User: The site on this target, the bacterial CRISPR-associated endoribonuclease Cas2, features a phenylalanine on a hydrophobic strand. A heavy chain (HC) and light chain (LC) form the antibody Fv facing it, each numbered sequentially.

Target: MYYLVVYDVHKKRVAKVHKTLIGYLHWIQNSVFEGELTPATMQELQKKLQKLIHKETDSVIIFDLGENSYRLKKIIGVEKSPIEHFL

Starting Fv: VH: QVQLVQSGAEVKKPGSSVKVSCKASGGSLYIYAVGWVRQAPGQGLEWVGSVFSALDLTNYARKFQGRVTITADKSSNIAYMELTSLRFEDTAVYYCARATLSSDGPIGSGPYPSFEVWGQGTTVTVSS VL: QSALTQPPSASGSPGQSVTISCTGTYNDIGGYDSVSWYQQHAGKVPKLMIFEVSKRPSGVPDRFSGSKSGNTASLTVSGLQAEDEADYYCSSGDYLLGYVVFGGGTKLTVL

The two are predicted to dock like this:
Amino acid sequence: MYYLVVYDVHKKRVAKVHKTLIGYLHWIQNSVFEGELTPATMQELQKKLQKLIHKETDSVIIFDLGENSYRLKKIIGVEKSPIEHFL
Amino acid sequence: QVQLVQSGAEVKKPGSSVKVSCKASGGSLYIYAVGWVRQAPGQGLEWVGSVFSALDLTNYARKFQGRVTITADKSSNIAYMELTSLRFEDTAVYYCARATLSSDGPIGSGPYPSFEVWGQGTTVTVSS
Amino acid sequence: QSALTQPPSASGSPGQSVTISCTGTYNDIGGYDSVSWYQQHAGKVPKLMIFEVSKRPSGVPDRFSGSKSGNTASLTVSGLQAEDEADYYCSSGDYLLGYVVFGGGTKLTVL
């Protein structure tokens, strides 16, 4: 499965969250990671993240983009401008 | 929980511009898609555009391309929609809305439009 | 790019079931679980009733259900009540790809 992870966590915890994610996914920019993981490995990552964050102030969002990363490659790999849907 | 409060009603002349604000409280806009949806009197819902600040993504419906600018400010937690070259047919209620995810959770849904939190709407009237 | 097609009206008596259809393309409906449904009472803001075809937000009664078959999504309201009288809109899209489309709406009347 191809995943996109976006987070907004307190600066006291951001370095640990970043280090944890580097072990699993590719850092793209800011608080954004992406890559292919098995569902079981993603569950392992999620459990680690749950222990690191404070649910009342921190947010982590995981998009399951399925086996097709075509949509995301167009968004991330080209530019940060609005994407026009042509097809 | 999260609430969206929009700026007040506006009366504008054709050819002018309007800028509607959408302030969030009780939660961040930064890692969520924020959409702008309008509804003309007696008509259905129409997507204007959206911003996803964490990804630096801004998208506009083709109909509005070139006339609309959607932005968000992380520090103030306010999103904006500015529409220029106003026409009579732009008379509508303009809503901001924040997309939800599989909510409780951990591994979320796909990137689909599931606007759960709505602002109260801003009436924009374009008249001579 | 293309609009989703809904019937302009639907009706049922209290206690019955009513199904509202939403027809689109493979990219809008058939190939992805992207459909949401909104309820809007007169003079009120829209309320999300169903997302990802069949999922209900917290607080939405389970008599509201969603499904799809091919390029057609359906909202079913069972045990119809007077308060269900409203306009219903389907939507689809992908906000990472940067498009959202709404259906034209269905006015549901409770007889």

Reply: All structures and binding effects here are computed, not measured. The phenylalanine is target F63, initially contacted by HC F52, HC P111 and LC Y95. The starting Fv is the current lead.

User: Is HC D56->G/HC Y112->S/LC Y32->G expected to enhance or reduce affinity?

Reply: It is expected to reduce it, and the mutant cannot be placed reliably. LC Y32 rests against target R71, a contact glycine probably cannot supply, while both HC residues only graze the target.

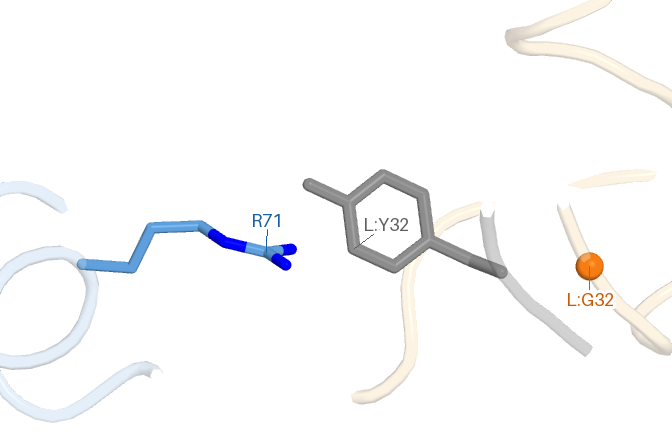
LC Y32->G beside target R71, with the old side chain gray, the new orange and target residues blue. Here and below, any dashes link polar atoms that lie close in one sampled model; the text follows the consensus of the predictions, so the two can differ.

User: Does HC G108->S/HC S109->D/LC D33->N favour binding or disfavour it?

Reply: Neither, the predictions suggest. HC S108 gains backbone hydrogen bonds to target I62 and D64 and meets F63, while HC D109 stays peripheral and LC N33 stays clear. The added contacts bring no evident benefit, so the current lead stands.

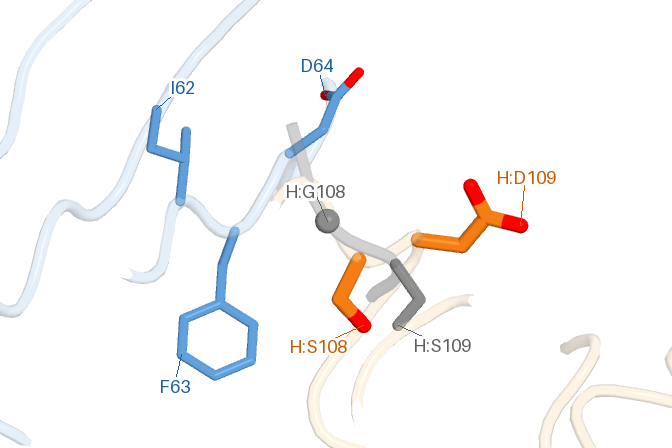
HC G108->S/HC S109->D near target I62, F63 and D64.

User: Might HC Y32->W/HC S109->D/LC L97->F bind more poorly?

Reply: Yes, much poorer binding is expected, with no dependable structure. HC Y32 lies against target I61, and LC L97 against target R71 and I75. Larger rings may crowd these spots, since HC S109->D is tolerated in the previous mutant.

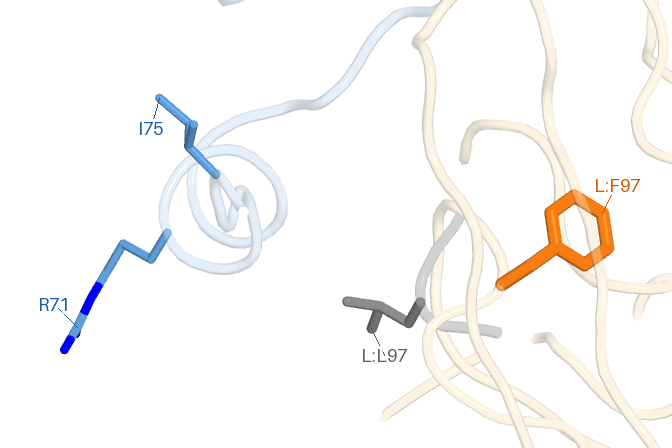
LC L97->F beside target R71 and I75.

User: After HC I31->T/HC L55->V/LC L97->W, does binding go down?

Reply: Yes, predicted binding falls sharply, and placement is uncertain. HC I31 and L55 cover a patch around target V6. Polar threonine and shorter valine may cover it poorly, and tryptophan may be too bulky beside target I75.

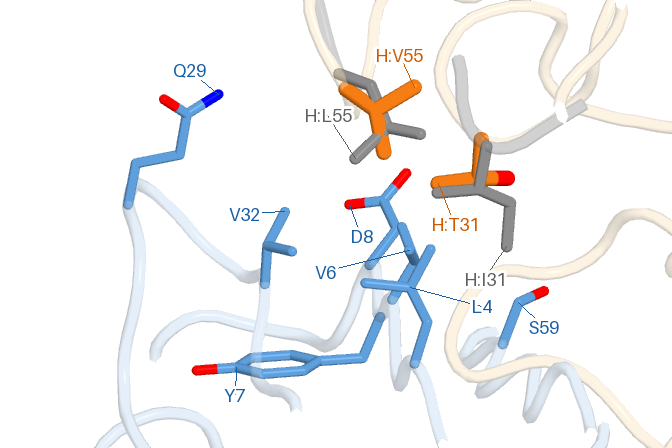
HC I31->T/HC L55->V, overlaid on the earlier pose, near target V6, V32 and S59.

User: Should HC T58->P/HC G110->F/LC G98->S raise or lower affinity?

Reply: It should lower it greatly, and no reliable complex emerges. Of these, only HC G110 approaches the target, at F63 and D64. Phenylalanine may lack room there, or the replacements may distort their loops.

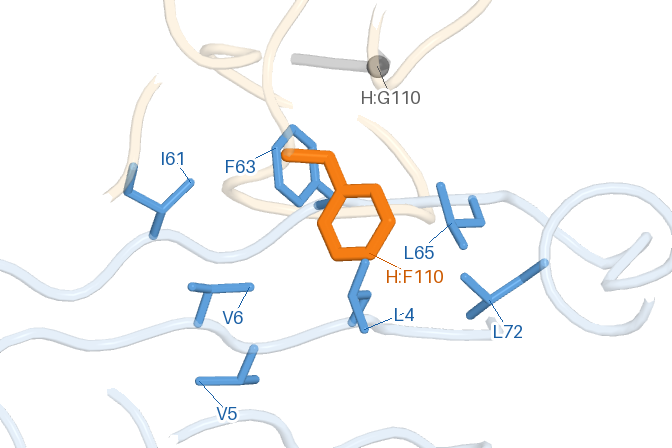
HC G110->F, overlaid on the earlier pose, near target I61, F63 and L65.

User: Is HC F52->I/HC P106->I/HC G108->V favourable for binding?

Reply: Strongly favourable, by prediction, and it becomes the current lead. HC P106 merely brushes target Q50, whereas isoleucine nestles among L49, Q50, I53, V60 and I62. HC V108 leans on target I62, and HC G105 and I107 gain backbone hydrogen bonds to that strand. Hydrophobic burial and strand pairing plausibly outweigh losses such as HC F52's contact with target F63, though no replacement is isolated.

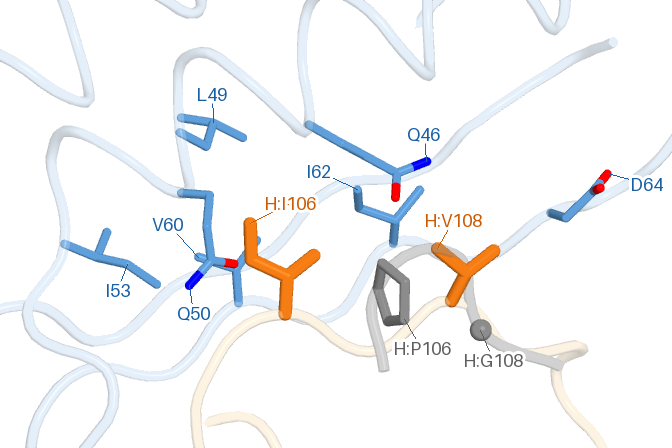
HC P106->I/HC G108->V among target L49, Q50, I53, V60 and I62.

User: Could HC S109->P/LC N27->Y/LC Y99->I weaken binding?

Reply: Yes, far weaker binding is expected, without a trustworthy pose. HC S109 now forms backbone hydrogen bonds with target I62 and D64, and proline lacks the amide hydrogen for such pairing. LC N27's contacts with target H85 and F86 may also suffer.

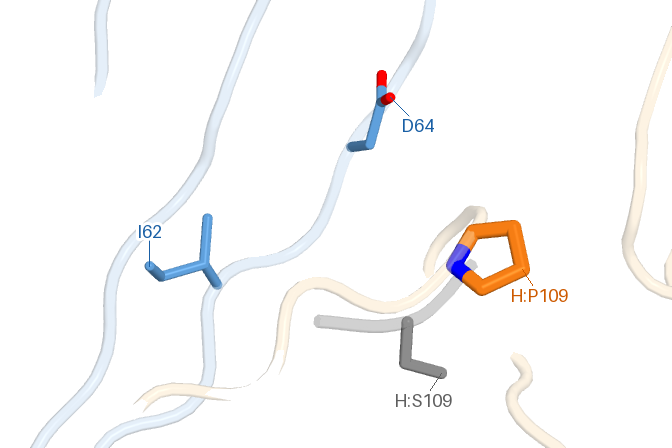
HC S109->P beside target I62 and D64.

User: Does binding drop with HC L57->P/HC D104->E/LC N27->A?

Reply: Yes, it is predicted to drop steeply, leaving the structure unresolved. Proline may disturb HC L57's hydrophobic contact with target I75, and alanine cannot repeat LC N27's hydrogen bond to the target H85 backbone. HC D104 only skims target K55.

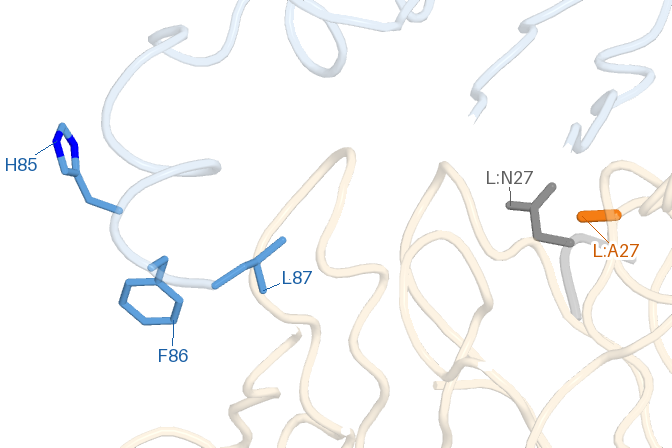
LC N27->A near target H85, F86 and L87.

User: Would HC S53->E/HC D56->Q/HC L101->P enhance affinity or reduce it?

Reply: It is expected to enhance it, and this becomes the current lead. HC positions 53 and 101 make no lasting contact before or after, and position 56 stays marginal near target Q29. HC I107 gains contact with target I61, perhaps through altered loop shape, but the contacts explain little.

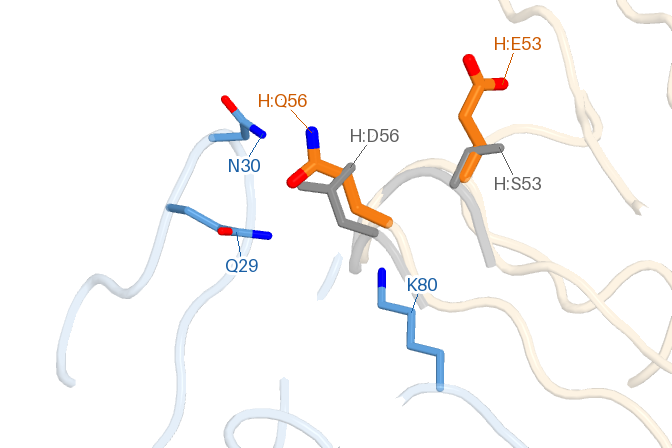
HC D56->Q/HC S53->E near target Q29, N30 and K80.

User: Does HC S109->M/HC P111->I/LC L97->Y help binding or hinder it?

Reply: It hinders predicted binding severely. HC M109 and I111 add hydrophobic contacts around target F63, but the Fv shifts. LC Y97 loses leucine's hold on target R71 and I75, and HC L57 leaves I75 too. Extra bulk may displace the rest of the interface.

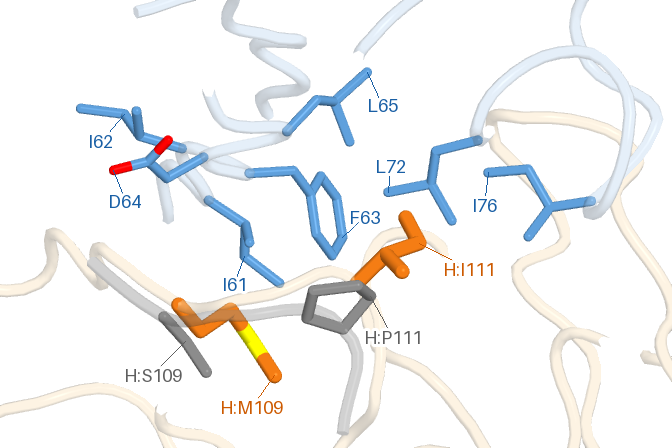
HC S109->M/HC P111->I near target I61, F63, L65 and I76.

User: Might HC L57->Q/HC I106->R/HC P113->E bind less well?

Reply: Yes, it should bind far less well. HC R106 bonds to the target V60 backbone but abandons the pocket isoleucine fills, probably because charge suits it badly. Polar HC Q57 only grazes target I75, HC E113 stays clear, and the pose moves.

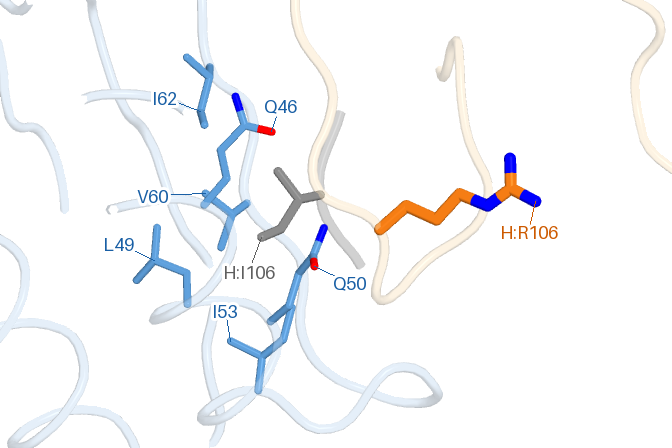
HC I106->R near target L49, I53, V60 and I62.

User: With HC I31->P/HC S109->L/LC Y32->H, does binding decline?

Reply: Yes, modelled binding declines greatly. HC I31 spans target V6 to D8 and S59 to I61, whereas proline retains just D8 and I61, a plausible cause. HC L109 keeps the backbone bonds, and LC position 32 remains marginal.

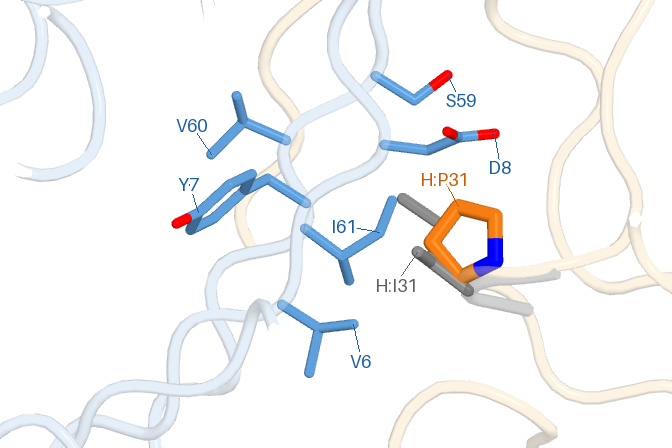
HC I31->P near target V6, Y7, D8, S59, V60 and I61.

User: Is HC L57->T/HC D104->K/LC V100->T likely to increase or decrease affinity?

Reply: A decrease is predicted. Smaller HC T57 scarcely reaches target I75, which leucine covers. HC K104 trades aspartate's contact with target K55 for a hydrogen bond to the E56 backbone, possibly with a charge penalty. LC position 100 stays off the target.

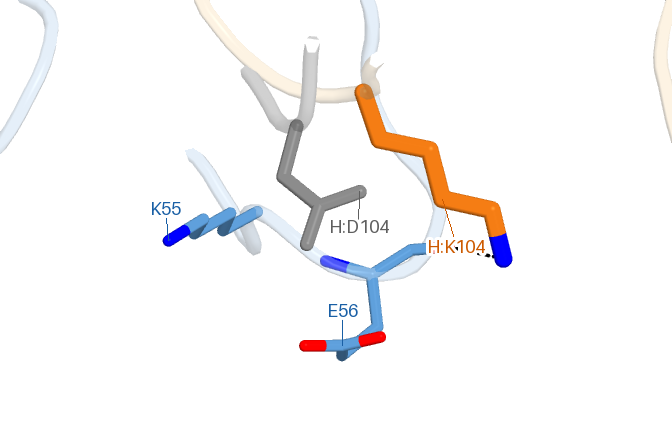
HC D104->K beside target K55 and E56.

User: Does HC S28->D/HC Y30->H/HC Y32->M favour binding?

Reply: It disfavours it in the predictions. HC H30 and M32 preserve the tyrosines' contacts with target D8 and I61. However, HC D28 puts negative charge near target D8, so repulsion is a reasonable suspect.

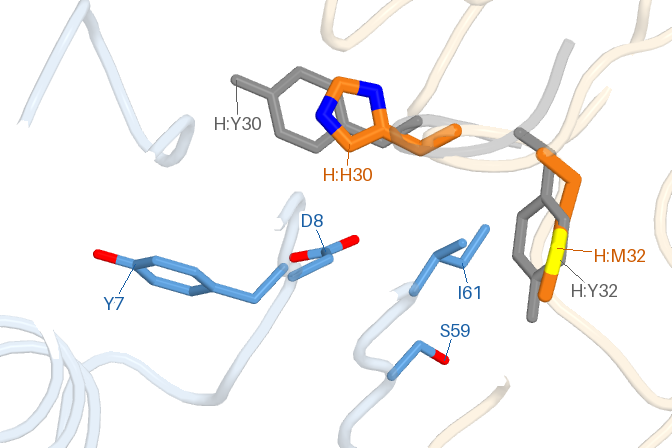
HC Y32->M/HC Y30->H near target D8, S59 and I61.

User: Might HC G105->F/LC L96->N/LC L97->I give poorer binding?

Reply: Yes, far poorer binding is expected, with a shifted pose. HC F105 gives up glycine's backbone bond to target V60 and enters the pocket, apparently displacing HC I106 from target L49 and Q50. Both LC positions lose their contacts, including target I75.

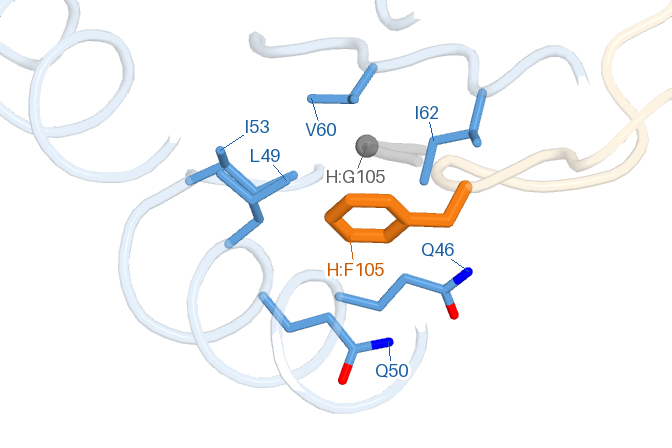
HC G105->F near target L49, Q50, I53 and V60, with the old binder overlaid on the new pose.

User: Which design is best overall?

Reply: The one combining HC F52->I/HC P106->I/HC G108->V with HC S53->E/HC D56->Q/HC L101->P. Its predicted binding is far better than the start's, with a confidently modelled interface.

Final Fv: VH: QVQLVQSGAEVKKPGSSVKVSCKASGGSLYIYAVGWVRQAPGQGLEWVGSVIEALQLTNYARKFQGRVTITADKSSNIAYMELTSLRFEDTAVYYCARATPSSDGIIVSGPYPSFEVWGQGTTVTVSS VL: QSALTQPPSASGSPGQSVTISCTGTYNDIGGYDSVSWYQQHAGKVPKLMIFEVSKRPSGVPDRFSGSKSGNTASLTVSGLQAEDEADYYCSSGDYLLGYVVFGGGTKLTVL

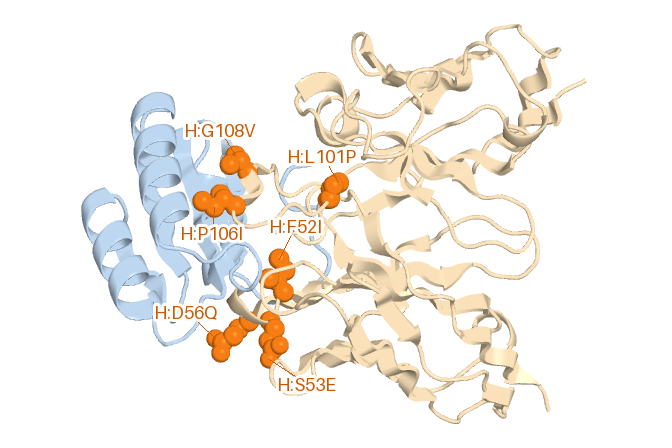
The final complex, target pale blue and binder pale orange, with changed side chains as orange spheres.

User: What does this target want from a binder?

Reply: The predictions favour an HC loop that pairs its backbone with target V60, I62 and D64, keeping glycine at 105 and serine at 109. Branched hydrophobic side chains suit HC 106, in the pocket by target L49 and I53, and HC 108, against target I62.

They also favour HC I31 over the target V6 patch, LC Y95 and L96 on target F63, and leucines at HC 57 and LC 97 around target I75. Salt bridges join HC K74 to target D8 and LC D94 to target R71.

The predictions discourage charge at HC 106, acid near target D8, proline at HC 31 or 109, bulk at HC 105 or 110, and replacing those leucines. Because every mutant combines replacements, these individual preferences remain inferences.